The target is a transcriptional antiterminator from the Pseudomonas aeruginosa group, possibly a single domain of it. Its site is an acidic, partly hydrophobic helix beside a loop and strand near the C-terminus.

Target sequence: MDGYRPIACDLHDYLEIACLYRYRLRLELDGDLCFEAEARTTLIQADQPGGDKAEYLEVEVDGATRLLRLDRLQSITALTEGALFRHVRLR

Starting nanobody: DVQLQESGGGLVQAGGSLRLSCAASGSTSNIISMGWWRQAPGKEREFVARILVIGRTKLADSVKGRFTISIDSAENTLALQMNRLKPEDTAVYYCFANKQTKYWGQGTQVTVSS

Predicted complex (target, then binder):
Amino acid sequence: MDGYRPIACDLHDYLEIACLYRYRLRLELDGDLCFEAEARTTLIQADQPGGDKAEYLEVEVDGATRLLRLDRLQSITALTEGALFRHVRLR
Amino acid sequence: DVQLQESGGGLVQAGGSLRLSCAASGSTSNIISMGWWRQAPGKEREFVARILVIGRTKLADSVKGRFTISIDSAENTLALQMNRLKPEDTAVYYCFANKQTKYWGQGTQVTVSS
């Protein structure tokens, strides 16, 4: 039954910063999935008319674009030297 | 580790202007964003505006075209210019900073009379 569940408002700023500076991130997702990617942008799309909006992080992995649903990200860690933040839990 | 102090609140007639300031002190390096939220009597706290460390801004639809968020030449001082104030803008305005976690000021009262 549950649709998309937004992450806390202040956590969006970390993702926006990561995308603006194109940080290399270590991403931890549900199901013990972990990988590194370059942050590109965030997207908000409605799943259906009148339905919940879903938020995505667009990343680049080995030259390919991937979309990651924000409510399935457990954490991000900025790997880029000089980054403004380190490890941030999203869930 | 970050302390926030608001100032500039007060009583103003509808159509008037106020400028709020927020001074940040303590461990202020690596603040990624600062902003303002407000809470009117009997309502939940609501987003007003925020500015990222790189200067990119976001404002709530209810204040777009009337409010401007900025950082003074001293990068630790945040401002909110509020123009064309309406009675529904009456609230306690809280400064907010995001640095790995979130920090709040004590709030400053803005009252807009009819």

Numbering is sequential along each chain, not by an antibody scheme, and every mutation is in the nanobody. All structures and binding effects here come from computation rather than measurement. Each mutant is built on, and compared with, the best design so far.

Problem. In what direction, if any, would Leu52Val + Arg56Lys + Lys102Arg move predicted binding?

Solution. Downward. Originally, Leu52 in CDR2 rests against target Asp13 and Glu16, while Arg56 and Lys102 form salt bridges to target Glu16 and Asp10. The mutations are conservative, but no reliable pose emerges to explain the loss.

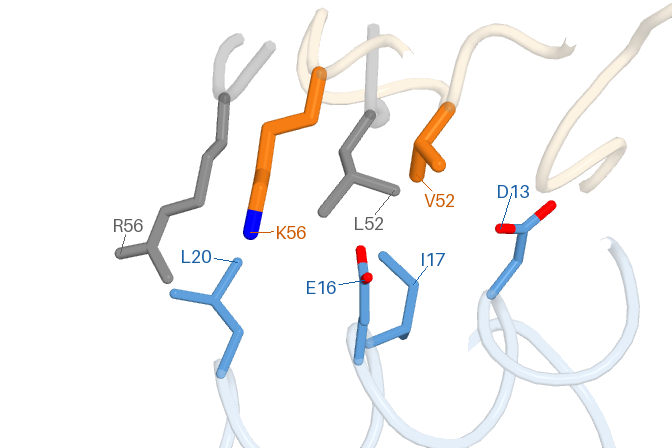
Leu52Val and Arg56Lys near target Asp13 and Glu16, with old side chains gray, new ones orange and target residues blue. These views use one predicted model apiece and draw its polar contacts as dashes; the text goes by what most predictions agree on, which may be fewer bonds.

Problem. Is predicted complex formation favoured or disfavoured by Leu52Gln + Phe96Tyr + Thr101Met?

Solution. Disfavoured. In CDR3, Phe96 lies against target Asp10, and Thr101 makes a backbone hydrogen bond to target Tyr14. Added polarity at 52 and 96 may disturb packing, though the new placement is uncertain.

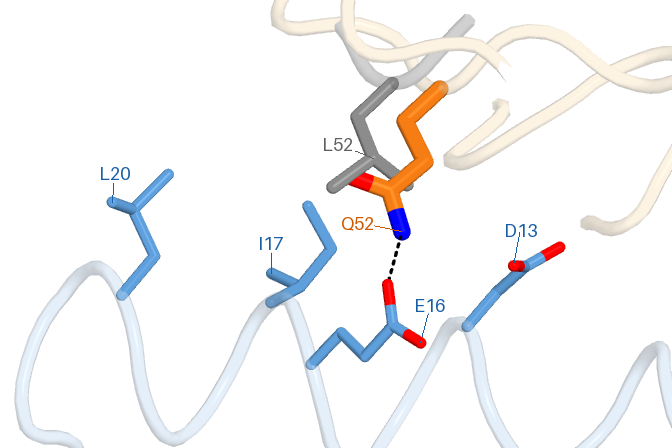
Leu52Gln near target Asp13 and Glu16.

Problem. Could Ile32Val + Arg56Lys + Gln100Asn cost the binder some of its modelled grip?

Solution. No, the grip stays about as before. Val32 in CDR1 trades target Leu84 for Phe85, and Lys56 keeps the Glu16 salt bridge. The shorter Asn100 hydrogen-bonds to the target backbone at Arg86 instead of His87. Like replaces like, and the starting design stays.

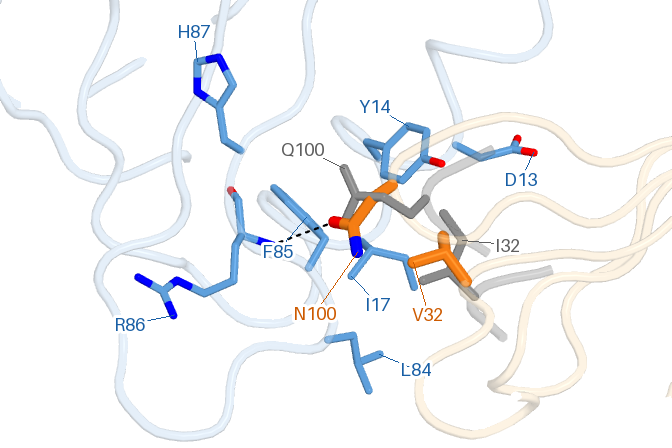
Ile32Val and Gln100Asn with target Tyr14 and Leu84 through His87.

Problem. Is Ile32Val + Gln100Asn + Lys102Arg something I'd regret ordering, going by predicted binding?

Solution. No, it improves binding, and all three mutations carry forward. Val32 and Asn100 both touch target Phe85, Asn100 again bonds to the Arg86 backbone, and Arg102 keeps the Asp10 salt bridge. Binder Asn98 gains a hydrogen bond to Asp10, while Thr101 loses its bond to Tyr14. Arginine's broad guanidinium may suit these carboxylates, but the previous mutant differs at both 56 and 102, so neither position is isolated.

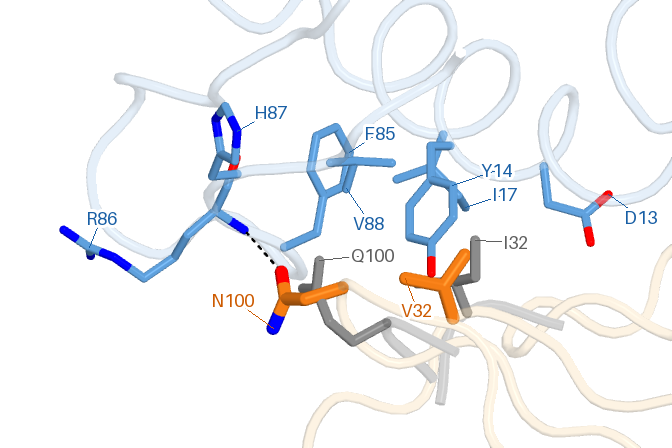
Gln100Asn and Ile32Val with target Tyr14, Phe85 and Arg86.

Problem. Does Ser33Asp + Phe96Leu + Arg102Gly favour or disfavour predicted binding?

Solution. It strongly disfavours binding, leaving no dependable pose. Ser33 hydrogen-bonds to target Asp13, which an aspartate would probably repel, and glycine cannot replace Arg102's salt bridge.

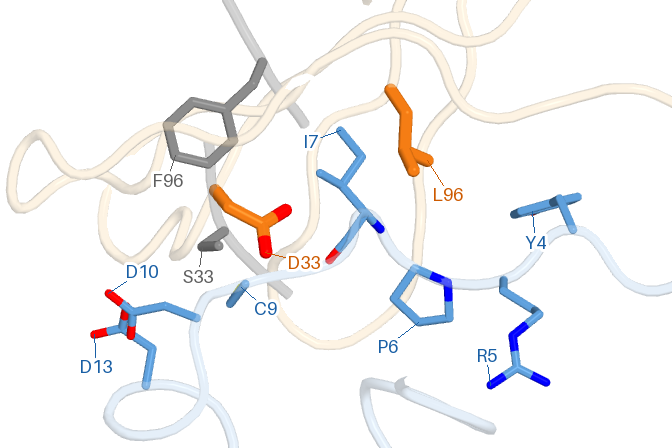
Ser33Asp and Phe96Leu near target Asp10 and Asp13.

Problem. Which way, if any, would Arg56Met + Thr101Ser + Arg102Ile move computed binding?

Solution. Sharply downward. No clear pose results, but neutral side chains at 56 and 102 cannot form salt bridges to target Glu16 and Asp10. That seems likelier to matter than Thr101, which only grazes target Tyr14.

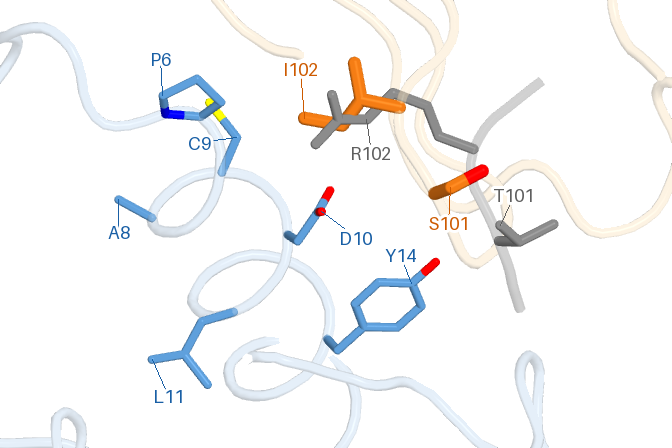
Arg102Ile and Thr101Ser near target Asp10 and Tyr14.

Problem. Is modelled complex formation favoured or disfavoured by Arg50Ser + Leu52Pro + Asn100Tyr?

Solution. Heavily disfavoured. In CDR2, Ser50 offers a hydrogen bond to target Asp13 in place of Arg50's salt bridges to Asp13 and Glu16, and Pro52 loses touch with Glu16. Tyr100 merely brushes the target, giving up Asn100's hydrogen bonds. New contacts from binder Trp37 and Phe47 to Asp10 apparently cannot compensate.

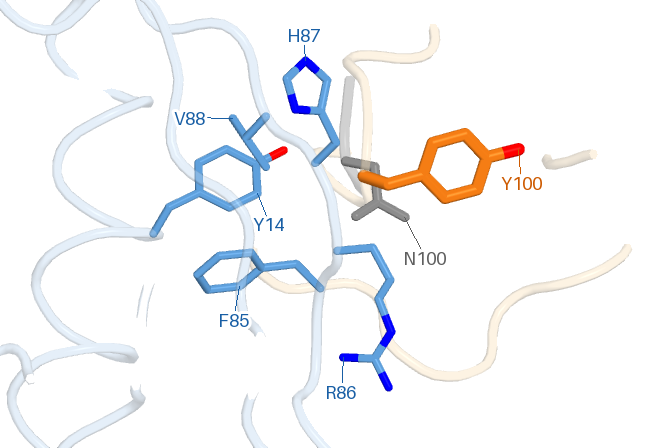
Asn100Tyr beside target Arg86, His87 and Val88.

Problem. Could Ser33Asp + Arg56Lys + Asn100Thr weaken the predicted grip?

Solution. Yes, greatly, and the pose becomes uncertain. Lys56 was tolerated in one earlier mutant, so suspicion falls on Asp33 facing target Asp13, or on Thr100 failing to reach the target's Arg86 backbone.

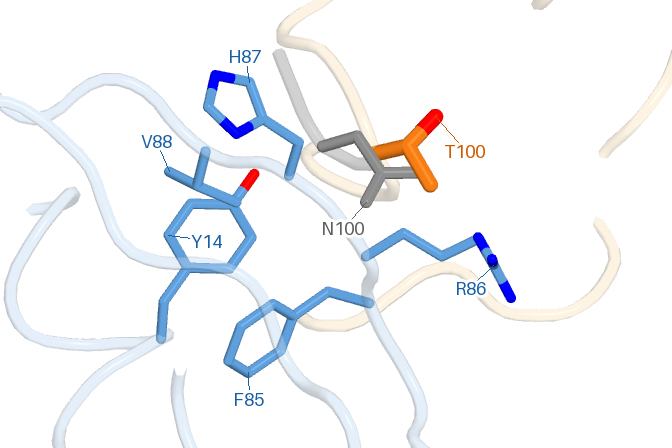
Asn100Thr, overlaid on the earlier pose, near target Phe85 and Arg86.

Problem. Would I regret ordering Arg50His + Arg56Val + Asn98Thr, judging by computed binding?

Solution. Probably; binding gets much worse, with no trustworthy pose. Mostly neutral histidine and nonpolar valine remove positive charge facing target Asp13 and Glu16. Threonine may also miss Asn98's hydrogen bonds to target Asp10 and Asp13.

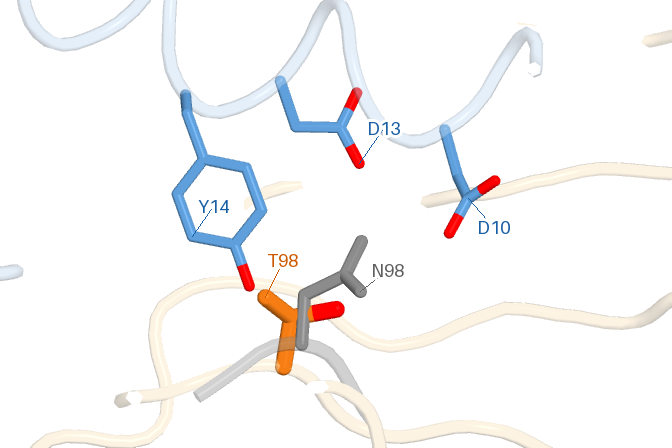
Asn98Thr, overlaid on the earlier pose, with target Asp10, Asp13 and Tyr14.

Problem. Does Arg50His + Asn98Trp + Arg102Asp favour or disfavour modelled binding?

Solution. It disfavours binding severely. The arrangement is unresolved, but Asp102 would set a negative charge against target Asp10, Arg50's charge is lost, and tryptophan may crowd Asn98's polar niche.

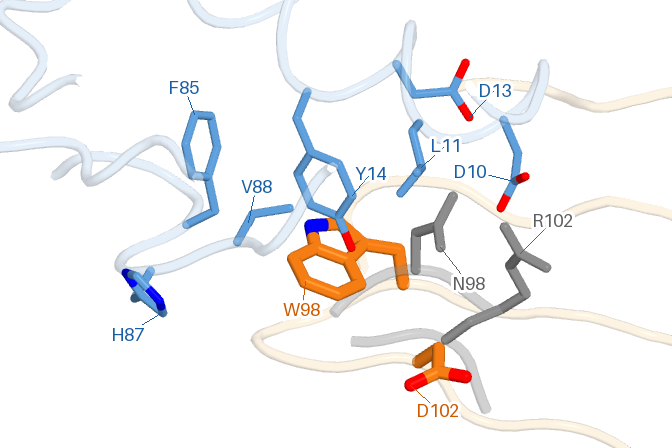
Asn98Trp and Arg102Asp, overlaid on the earlier pose, near target Asp10 and Tyr14.

Problem. In what direction, if any, would Asn30Val + Arg50Asn + Leu52Tyr shift predicted binding?

Solution. Far downward, without a settled pose. Asn30 hardly reaches target Leu84, so the likelier causes are losing Arg50's salt bridges and pressing a large ring against the target helix at 52.

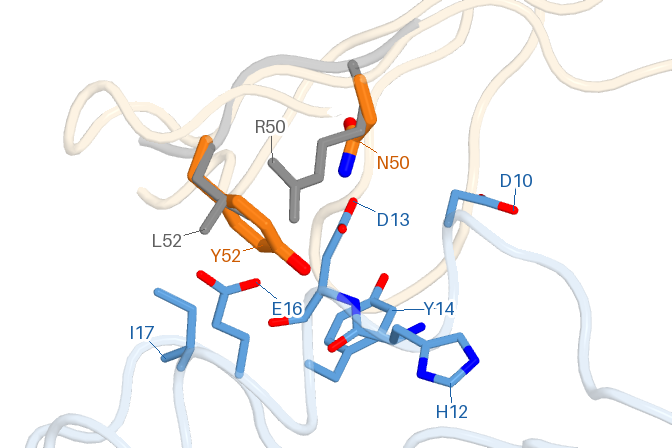
Leu52Tyr and Arg50Asn, overlaid on the earlier pose, near target Asp13 and Glu16.

Problem. Is the computed complex favoured or disfavoured by Asn30Arg + Leu52Asn + Asn100Leu?

Solution. Strongly disfavoured, and no convincing pose appears. Leu100 has no amide to offer the target's Arg86 backbone, and Asn52 makes a nonpolar packing position polar. Arg30's part is unclear.

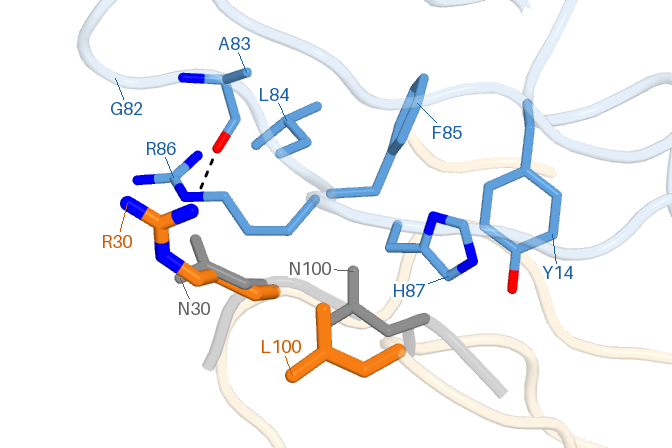
Asn100Leu and Asn30Arg near target Leu84, Phe85 and Arg86.

Problem. Could Ser33Ala + Ile54Thr + Asn100Gln cost the binder any predicted grip?

Solution. Yes, the grip loosens considerably, and the placement is doubtful. Gln100 just restores the starting residue. Ala33 lacks the hydroxyl that bonds to target Asp13, and Thr54 offers less nonpolar surface to target Leu20; either could contribute.

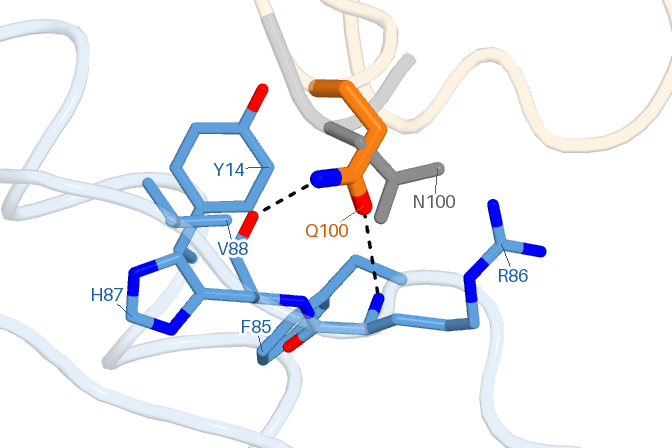
Asn100Gln near target Tyr14, Arg86 and His87.

Problem. Is Leu52Glu + Phe96His + Asn98Trp an order I'd regret, on modelled binding?

Solution. Probably; binding falls steeply, with no firm pose. Glu52 would sit beside target Asp13 and Glu16, inviting repulsion, while both CDR3 mutations alter residues that meet target Asp10.

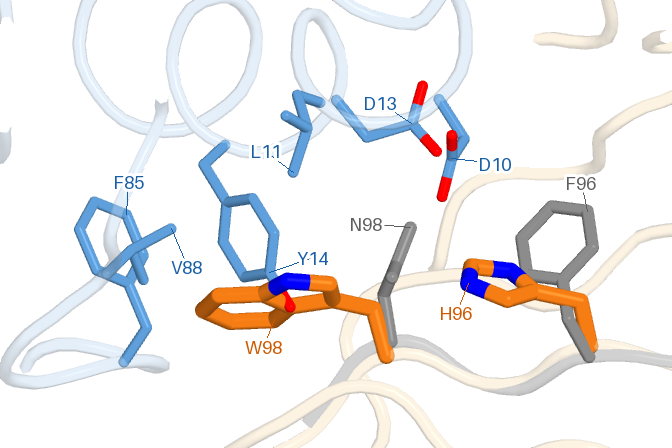
Asn98Trp and Phe96His, overlaid on the earlier pose, near target Asp10 and Tyr14.

Problem. Does Val32Arg + Ile54Tyr + Thr101Trp favour or disfavour computed binding?

Solution. It disfavours binding greatly. Val32 nestles against target Asp13, Tyr14 and Phe85. All three replacements are larger, so crowding is plausible, but no reliable pose confirms it.

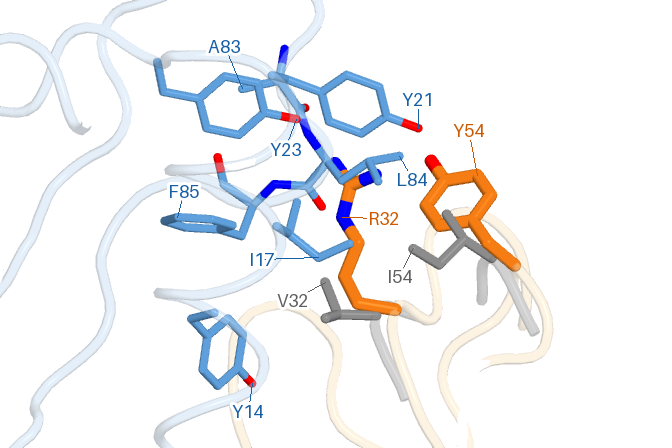
Val32Arg and Ile54Tyr, overlaid on the earlier pose, near target Tyr14, Ile17 and Tyr21.

Problem. Which way, if any, would Val32Ile + Asn100Asp + Arg102Lys move modelled binding?

Solution. Steeply downward, leaving the pose undetermined. Two mutations are reversions, so this is the starting design with aspartate at 100. That points to Asp100, whose carboxylate cannot donate a hydrogen bond to the target backbone as an amide can.

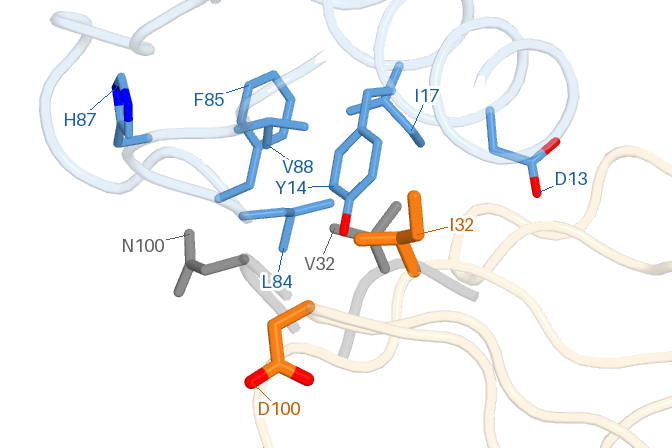
Val32Ile and Asn100Asp near target Tyr14, Phe85 and His87.

Problem. Is predicted complex formation favoured or disfavoured by Ser33Gly + Leu52Val + Asn98Phe?

Solution. Disfavoured by a wide margin, with no credible pose. Gly33 and Phe98 remove side chains that hydrogen-bond to target Asp13, a plausible cause. Val52's share cannot be separated out.

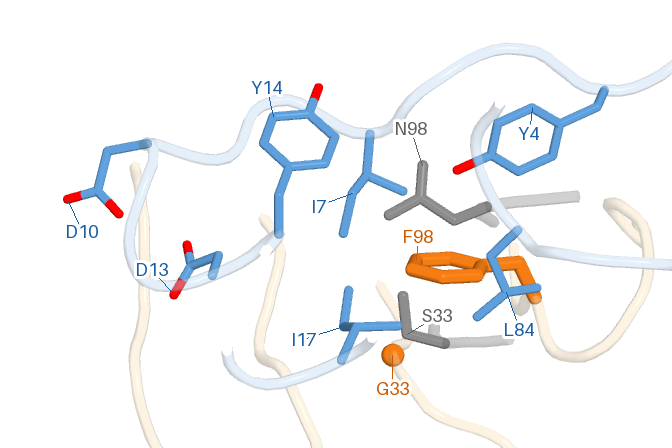
Asn98Phe and Ser33Gly near target Asp10, Asp13 and Tyr14.

Problem. Could Val32Trp + Val53Tyr + Asn98Lys reduce the computed grip?

Solution. Yes, drastically, and the docking is unclear. Val53 only skims target Ile17 and Leu84, but large rings at 32 and 53 may not fit together. Lys98 complements the target's charge, yet may be too long for Asn98's place.

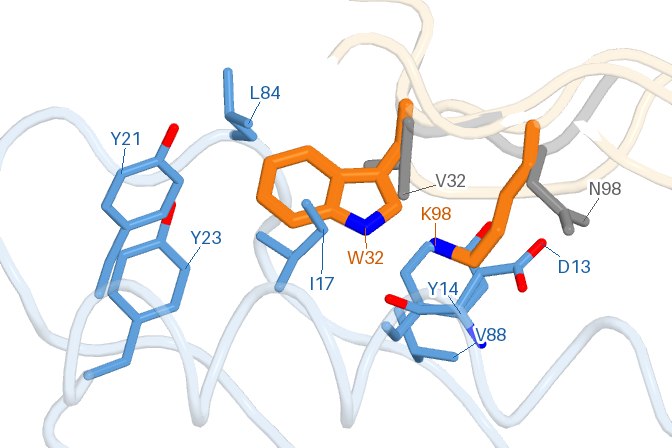
Val32Trp and Asn98Lys, overlaid on the earlier pose, near target Asp13, Tyr14 and Ile17.

Problem. Would I regret ordering Leu52Val + Ile54Met + Thr101Glu, going by predicted binding?

Solution. No, it improves binding greatly, and all three mutations are kept. Val52 retains target Asp13 but releases Glu16, Met54 leaves Leu20 and just grazes Tyr21, and Glu101 stays at the edge of Tyr14. Binder Arg50 gives up target Glu16 for packing against Asp10 and a hydrogen bond to the Cys9 backbone. Val32 swaps Phe85 for Ile17, and Asn98 loses its bond to Asp13. The binder may seat better on the helix, but these contacts do not clearly explain so large a gain. Val52 also appears in two poorer mutants, so context seems to matter.

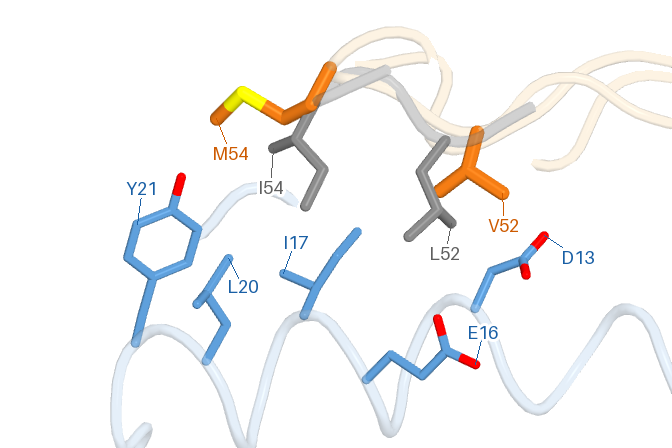
Leu52Val and Ile54Met with target Asp13, Glu16, Leu20 and Tyr21.

This last mutant is the best overall. It carries Ile32Val + Leu52Val + Ile54Met + Gln100Asn + Thr101Glu + Lys102Arg, has a confidently modelled interface, and is predicted to bind far better than the start.

Final sequence: DVQLQESGGGLVQAGGSLRLSCAASGSTSNIVSMGWWRQAPGKEREFVARIVVMGRTKLADSVKGRFTISIDSAENTLALQMNRLKPEDTAVYYCFANKNERYWGQGTQVTVSS

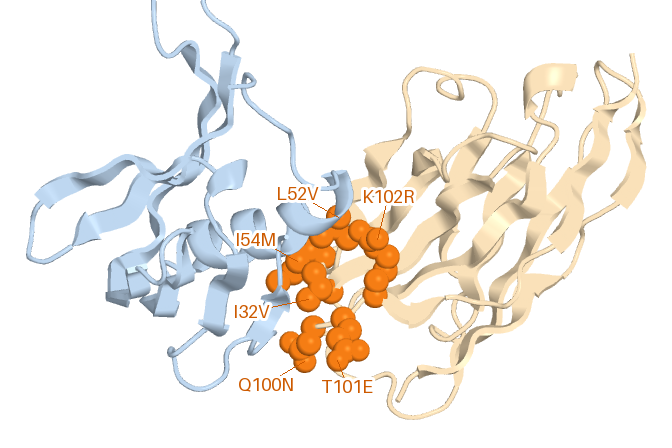
The final complex, target pale blue and binder pale orange, with side chains that differ from the start as orange spheres.

The predictions favour positive charge facing the target's acidic helix: binder Arg102 at Asp10, Arg50 at Asp13, Arg56 at Glu16, and Lys58 at both Asp13 and Glu16. They favour compact hydrogen-bond donors too, with Ser33 at target Asp13, Asn98 at Asp10 and Asn100 at the Arg86 backbone. Modest nonpolar side chains at binder positions 32, 52 and 53 cover target Asp13, Tyr14 and Ile17, while Phe96 lies against Asp10.

Because the mutations come in groups, individual preferences remain inferences. The predictions argue against removing the positive charges, placing acids at 33, 52, 100 or 102, and adding bulk at 32, 52 or 98. Acid is tolerated at 101, which scarcely meets the target.